Client: Here is the target, a lysozyme inhibitor LprI-like N-terminal domain-containing protein from Novosphingobium sp. KN65.2: MRAKNLGILGKVNPMAEPMTNYEMKVAQGEQLAVAETQLQSVLTDLESELSSLEIEALRQVQSQWRAYRDGLRNFAMRRYDGGTNASLAGIAAALQETRRRTNELLQEISDRTIERRP

And the starting nanobody: QVQLQESGGGLVQAGGSLRLSCAASGHTSSIVATGWFRQAPGKEREFVGAIDRFDGSTSYADSVKDRFTISRDNAKNTVYLEMNNLKPEDTAVYYCAALMNITLSPRVPSNYAYWGQGTQVTVSS

The predicted pose of the binder on its target:
């Protein structure tokens, strides 16, 4: 009975068998949900360092980014004739881009000047 | 830009305990995990354990599992390494390090962007 792991340290399931495509789709979907939660956590931390104008601008960027990510997902799905393989490709593309964005925002935090804090 | 400083090292008898501290300053919200590593003379730096920023979960090297515990105090931006039942083979310089990228393994020293200067732990028999 483990709580859902939201961290990057991961869990090892020593009892795991090779997964079917359906089971891989479910596992990747859970990883995407975790990645989305991690992204939101980083966005919250970044926003705590921003002015209201900067927050508004960041949220506009995030809206455009989400449309971009959805486009990547749809493009990846088109490599297949539908079904589980298309879904797996789409989820994998979304997961990779979500993690890339999170790292980009972590770099933004790292690059900020601390002396501007209220 | 993150700065890390270890403290708490020293000389202790086998079977004893020590607690190391890793104080972080600078852009600490960019840290995704804090790792502890150690290096004995003539050996490569080895993973000891790490704590994740997102859910506070921990991971340990097999050689220290059940003897070492990592914890954090977010208000102080400090991560601790509690070392119990120390053995002479635990003698090393202990380093804390900051991982800044969520896709890199926390067990690999070269994945860490920022490092403390180290603190000596010596376990006498």
């Amino acid at each position: 009975m483990r709580a859902k792991n939201l961290g990057i340290l991961g869990k090892v399931n020593p009892m795991a068998e090779p997964m079917t495509n359906y089971e891989m789709k479910v596992a990747q979907g859970e990883q995407l949900a975790v990645a989305e939660t991690q992204l939101q956590s980083v966005l919250t931390d970044l926003e705590s360092e921003l002015s209201s104008l900067e927050i508004e601008a960041l949220r506009q960027v995030q809206s455009q980014w989400r449309a971009y990510r959805d486009g990547l997902r749809n493009f990846a799905m088109r490599r297949y004739d539908g079904g589980t393989n298309a879904s797996l490709a789409g989820i994998a593309a979304a997961l990779q881009e979500t993690r890339r964005r999170t790292n980009e925002l972590l770099q933004e935090i790292s690059d900020r000047t601390i002396e501007r804090r209220p | 830009q993150v700065q890390l400083q270890e403290s708490g090292g020293g000389l202790v008898q086998a079977g004893g305990s020590l607690r190391l501290s890793c104080a972080a300053s600078g852009h600490t919200s960019s840290i995704v995990a804090t790792g502890w590593f150690r290096q004995a003379p003539g050996k490569e730096r080895e993973f000891v354990g790490a704590i994740d920023r997102f859910d506070g979960s921990t991971s340990y090297a097999d050689s220290v599992k059940d003897r070492f515990t990592i914890s954090r105090d977010n208000a102080k931006n400090t991560v601790y390494l509690e070392m119990n039942n120390l053995k002479p083979e635990d003698t090393a310089v202990y380093y804390c390090a900051a991982l800044m990228n969520i896709t890199l393994s926390p067990r690999v020293p070269s994945n860490y962007a920022y490092w403390g200067q180290g603190t000596q732990v010596t376990v006498s028999s």

Where do they meet?

Consultant: All structures and binding effects here are computed, not measured. With each chain numbered sequentially, the binder's CDR1 lies along target Ile109 and Ser110. CDR2 covers target Ile8 and Leu9 and reaches Asp45, while CDR3 meets target Arg99, Thr102 and Asn103. Each round applies swaps to the parent, the best design so far.

Client: What do S57G and I102N do?

Consultant: The model makes binding far less likely and finds no reliable placement. Binder Ser57 only grazes target Leu9, but binder Ile102 nestles against target Ile8, Arg99 and Thr102. Polar asparagine may suit that niche poorly.

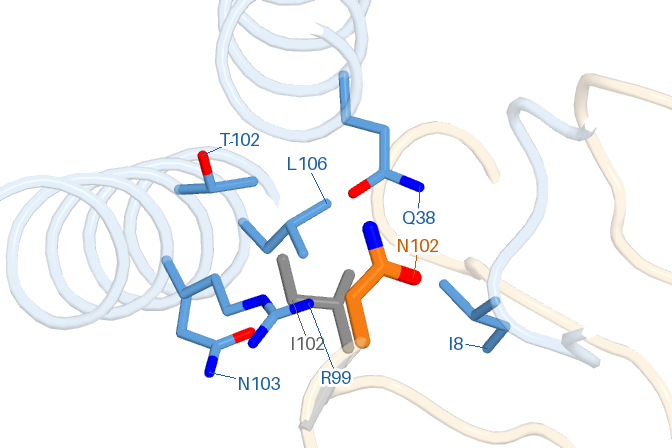
I102N overlaid on the parent's pose near target Ile8, Arg99 and Thr102, with the old side chain gray, the new orange and target residues blue. In every panel, a dashed line is a polar contact in that particular model; the discussion ignores those that don't recur across predictions.

Client: And I102P with T103I?

Consultant: Far less likely to bind, by the model, with no dependable pose. Proline lacks a backbone NH, which could cost binder position 102 its hydrogen bond to target Asn103. Binder Thr103, beside target Arg99, also loses its hydroxyl.

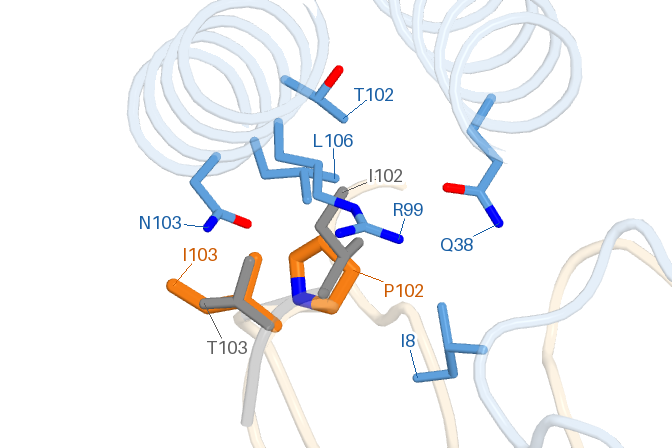
I102P and T103I overlaid on the parent's pose near target Arg99 and Asn103.

Client: R53M, L99V and T103L?

Consultant: Predicted binding becomes much less likely, and the pose is uncertain. Methionine cannot keep binder Arg53's salt bridge to target Asp45, and leucine offers target Arg99 nothing polar. Binder Leu99 only skims target Ile8. Any of the three could contribute.

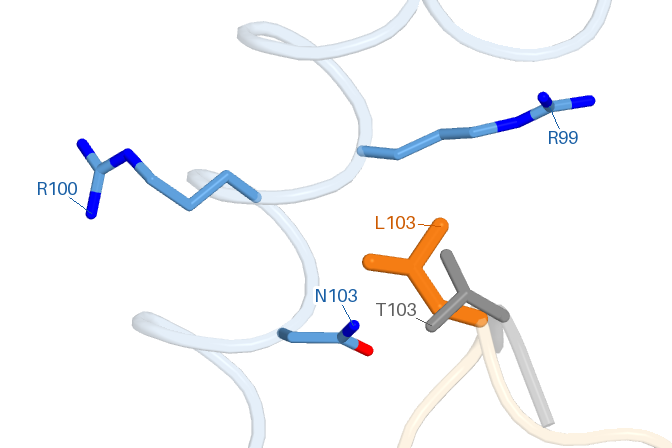
T103L overlaid on the parent's pose near target Arg99 and Asn103.

Client: H27K, S29R and R53K?

Consultant: More likely to bind, by the model, so this becomes the parent. Binder Lys53 keeps the Asp45 salt bridge, and binder Arg29 brushes target Asp45 and Glu49, where positive charge may help. Binder Lys27 retains only histidine's hydrogen bond to the target's Arg112 backbone, and binder Gln1 loses its bond to target Ser110, so contacts alone explain little.

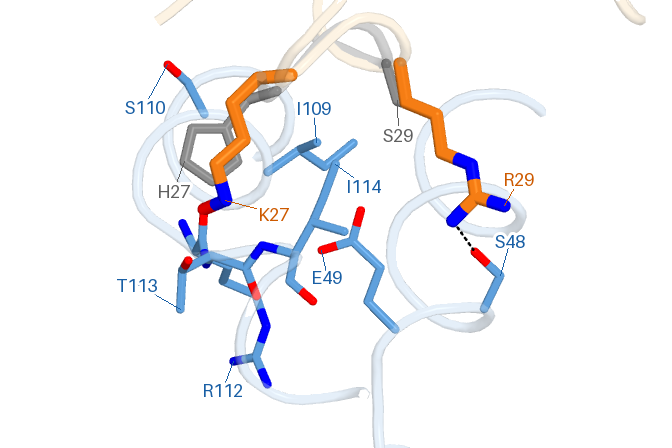
H27K and S29R near target Glu49, Ile109 and Arg112.

Client: S57R and L99E?

Consultant: The model rates binding far less likely and cannot settle on a pose. Both original residues touch the target only lightly, around Leu6, Ile8 and Leu9. New charges may be unwelcome near that hydrophobic stretch.

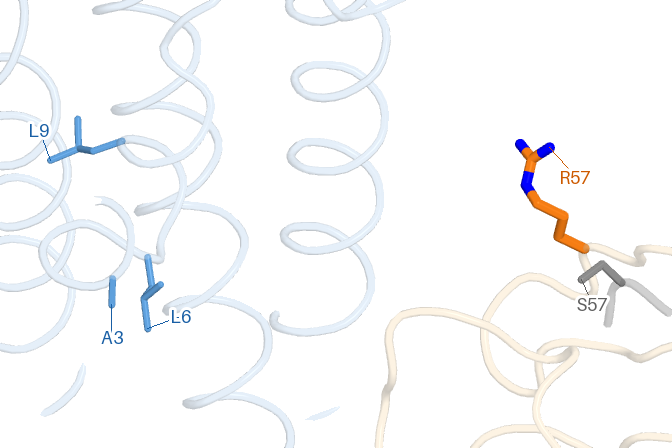
S57R near target Leu6 and Leu9.

Client: M100T and T103D?

Consultant: Binding becomes more likely in the model, and both carry forward. Binder Asp103 keeps threonine's contact with target Arg99 and hydrogen bond to target Asn103, adding a salt bridge to that arginine. Binder Thr100 stays peripheral, so charge pairing is a plausible, though not isolated, cause.

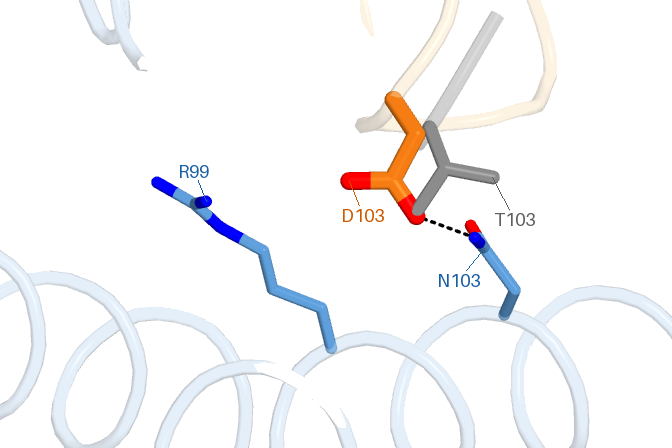
T103D beside target Arg99 and Asn103.

Client: D55N and I102D?

Consultant: Far less likely to bind, says the model, and no trustworthy pose emerges. Binder Asp55 has no lasting contact in this parent, so suspicion falls on putting a charge where isoleucine rests against target Arg99 and Thr102.

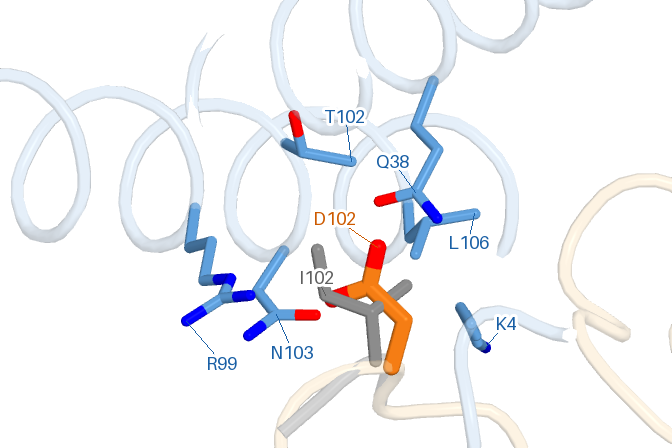
I102D overlaid on the parent's pose near target Arg99 and Thr102.

Client: T100N and D103E?

Consultant: The predicted chance of binding is about unchanged, so the parent stays. Binder Asn100 remains peripheral. Binder Glu103 still touches target Arg99 and bonds to target Asn103, but without the salt bridge. Perhaps nearby negative charge is enough.

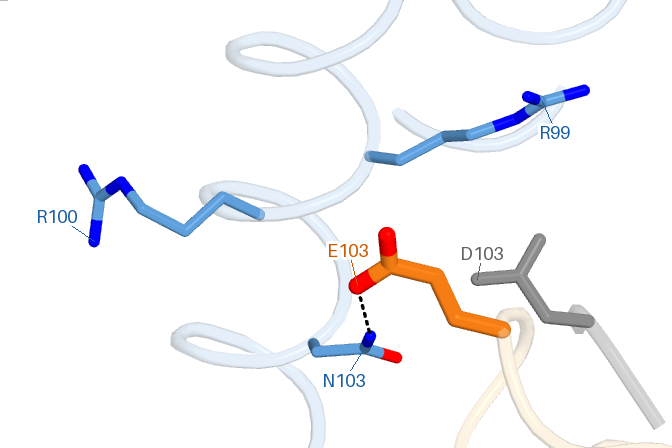
D103E beside target Arg99 and Asn103.

Client: S30R, L99A and P106K?

Consultant: By the model, binding is much less likely. The pose shifts, and binder Lys27 loses target Arg112, although binder Arg30 keeps serine's contact with target Ser110. Binder positions 99 and 106 have no steady contact before or after, so altered loop shape may be involved.

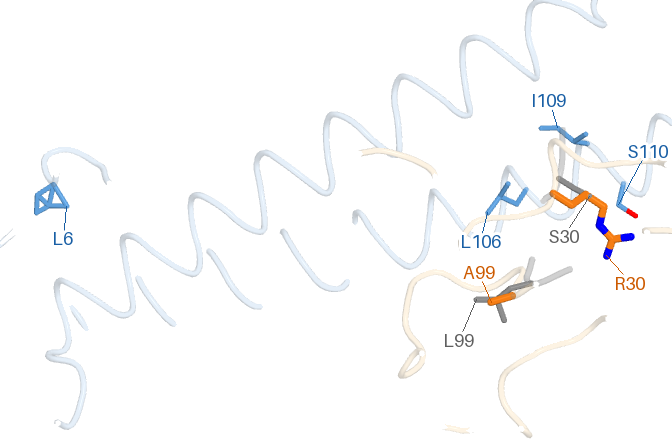
S30R and L99A with target Leu6, Leu106 and Ser110.

Client: L99T and Y114K?

Consultant: Less likely to bind, by the model. Binder position 114 loses a faint touch on target Ser110, position 99 stays out of contact, and binder Ala50 gains target Leu9. These small changes leave the drop unexplained.

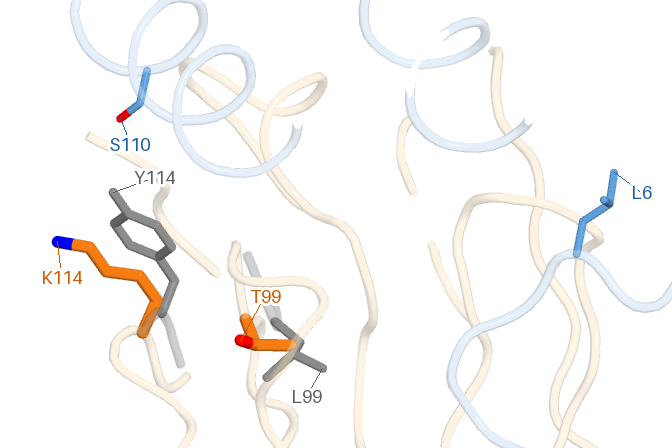
L99T and Y114K with target Leu6 and Ser110.

Client: A50G and S105D?

Consultant: The model finds this more likely to bind, making it the new parent. Previously without steady contacts, binder positions 50 and 105 now graze target Leu9 and Val12 respectively. Binder Asp52 gains contact with target Ile8, and binder Arg107 with target Val12, while Lys27 loosens against target Arg112. The binder may sit more snugly around the target's N-terminal stretch.

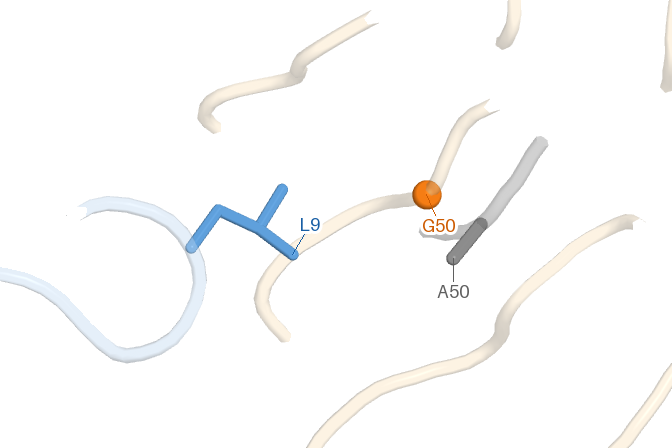
A50G beside target Leu9.

Client: S30N and V32I?

Consultant: Predicted binding is less likely. Binder Asn30 trades target Ser110 for Leu106 and Ile109, and binder Ile32 adds target Ile8 to valine's Leu106 contact. But binder Asp103 sits less closely against target Arg99, so extra bulk may disturb the fit.

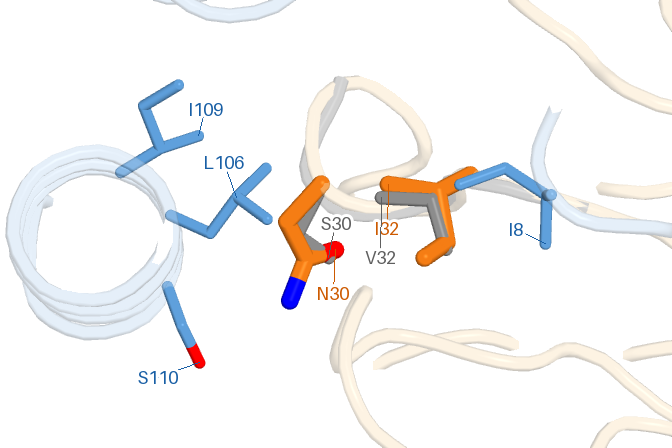
S30N and V32I near target Ile8, Leu106, Ile109 and Ser110.

Client: S59G and R107Y?

Consultant: About as likely to bind, by the model, and neither is kept. Binder Tyr107 retains target Val12 and adds contact and a hydrogen bond with Leu9's backbone, while binder Gly59 mostly gives up that leucine. The effects may cancel.

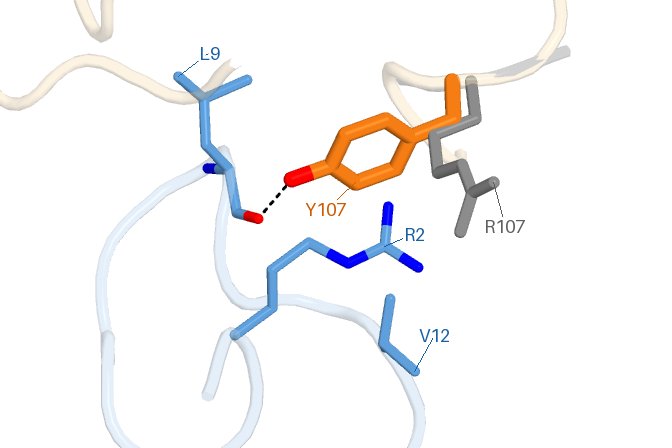
R107Y near target Leu9 and Val12.

Client: R107S and Y114H?

Consultant: The model sees little difference, so the parent stands. Binder Ser107 still meets target Val12, now joined by binder Phe47, and binder His114 loses tyrosine's slight touch on target Ser110. Arginine seems dispensable here.

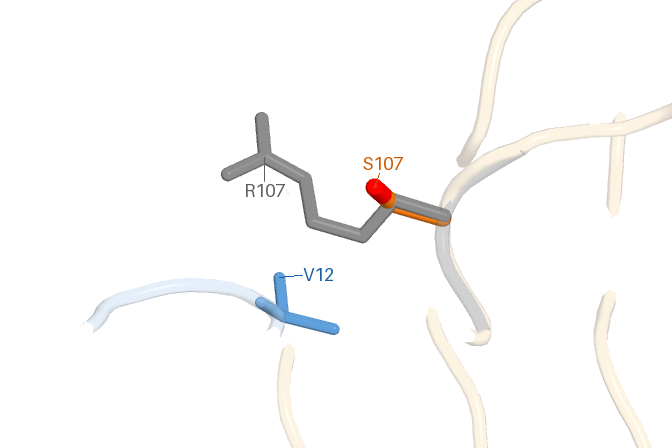
R107S beside target Val12.

Client: R29Q and I102T?

Consultant: Binding is far less likely in the model. In this parent, binder Arg29 forms a salt bridge with target Glu49; glutamine loses it while keeping target Asp45 and Ser48. Binder Thr102 gains a hydrogen bond to target Asn103 but loses target Lys11, Arg99 and Thr102. Both losses may matter.

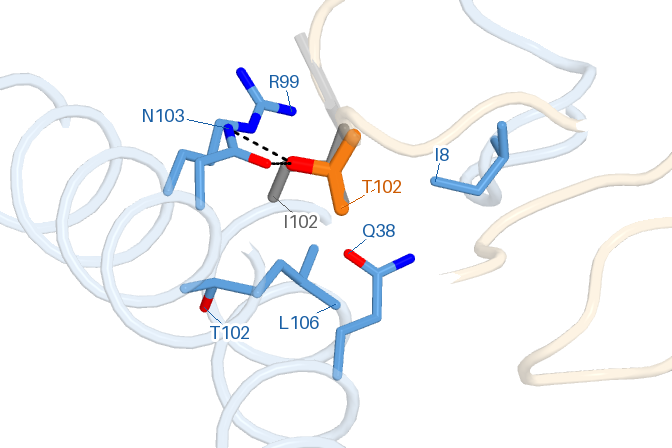
I102T near target Ile8, Arg99, Thr102 and Asn103.

Client: L99I and I102M?

Consultant: Much less likely to bind, by the model. Binder Ile99 skims target Ile8 as leucine does. Binder Met102 reaches target Gln38 and Leu106 but leaves Arg99, and binder Asp52 and Asp103 lose close contacts. Hydrophobicity alone seems insufficient; shape may count too.

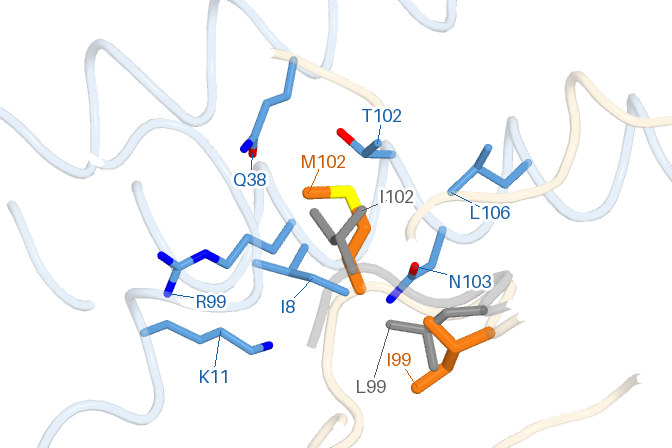
I102M and L99I near target Ile8, Gln38, Arg99 and Leu106.

Client: R29Y and A33T?

Consultant: The model makes binding less likely. Binder Tyr29 lies against target Asp45, Glu49 and Ile109, but lacks arginine's salt bridge and its hydrogen bond to target Ser48. Binder positions 33, 52 and 54 all lose target Ile8, perhaps because threonine needs more room than alanine.

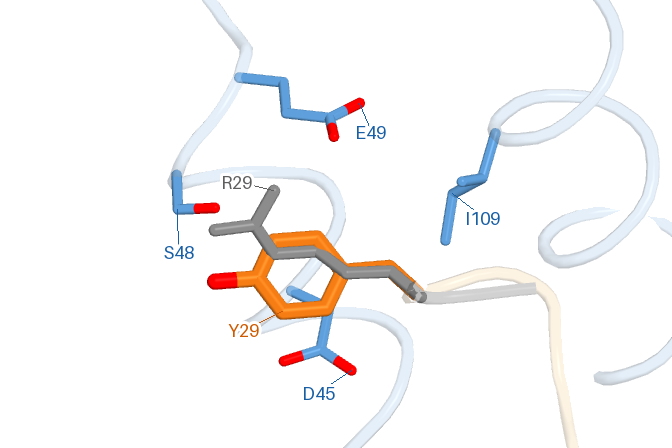
R29Y near target Asp45, Ser48, Glu49 and Ile109.

Client: Which design comes out best?

Consultant: The one carrying H27K, S29R, A50G, R53K, M100T, T103D and S105D. By the model, it is far more likely to bind than the start, with a confidently predicted interface. Its sequence: QVQLQESGGGLVQAGGSLRLSCAASGKTRSIVATGWFRQAPGKEREFVGGIDKFDGSTSYADSVKDRFTISRDNAKNTVYLEMNNLKPEDTAVYYCAALTNIDLDPRVPSNYAYWGQGTQVTVSS

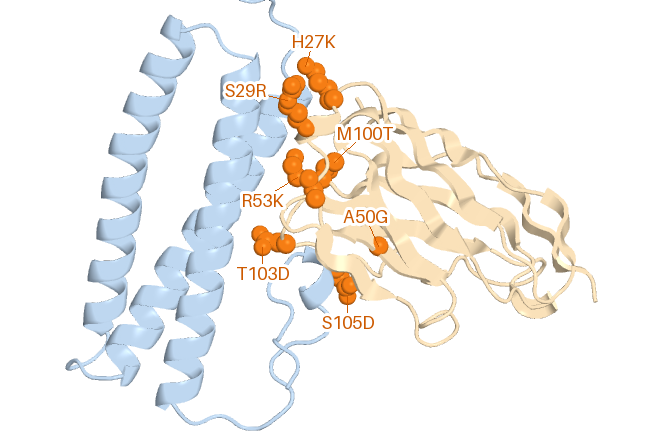
The final complex, target pale blue and binder pale orange, with changed side chains as orange spheres.

Client: So what does this target want?

Consultant: The predictions favor a hydrophobic center with matched charges around it. Binder Ile102 fits among target Ile8, Arg99 and Thr102, while Ala33, Asp52 and Phe54 also hold target Ile8. Positive side chains at binder positions 29 and 53 suit target Glu49 and Asp45, and an acidic one at 103 suits target Arg99. Binder positions 100 and 107 appear tolerant.

They disfavor replacing binder Ile102 or Leu99, removing the positive charge at 29 or 53, and adding bulk at 30, 32 or 33. Every variant doing so fares worse, though swaps always come in combination, so each position's role remains an inference.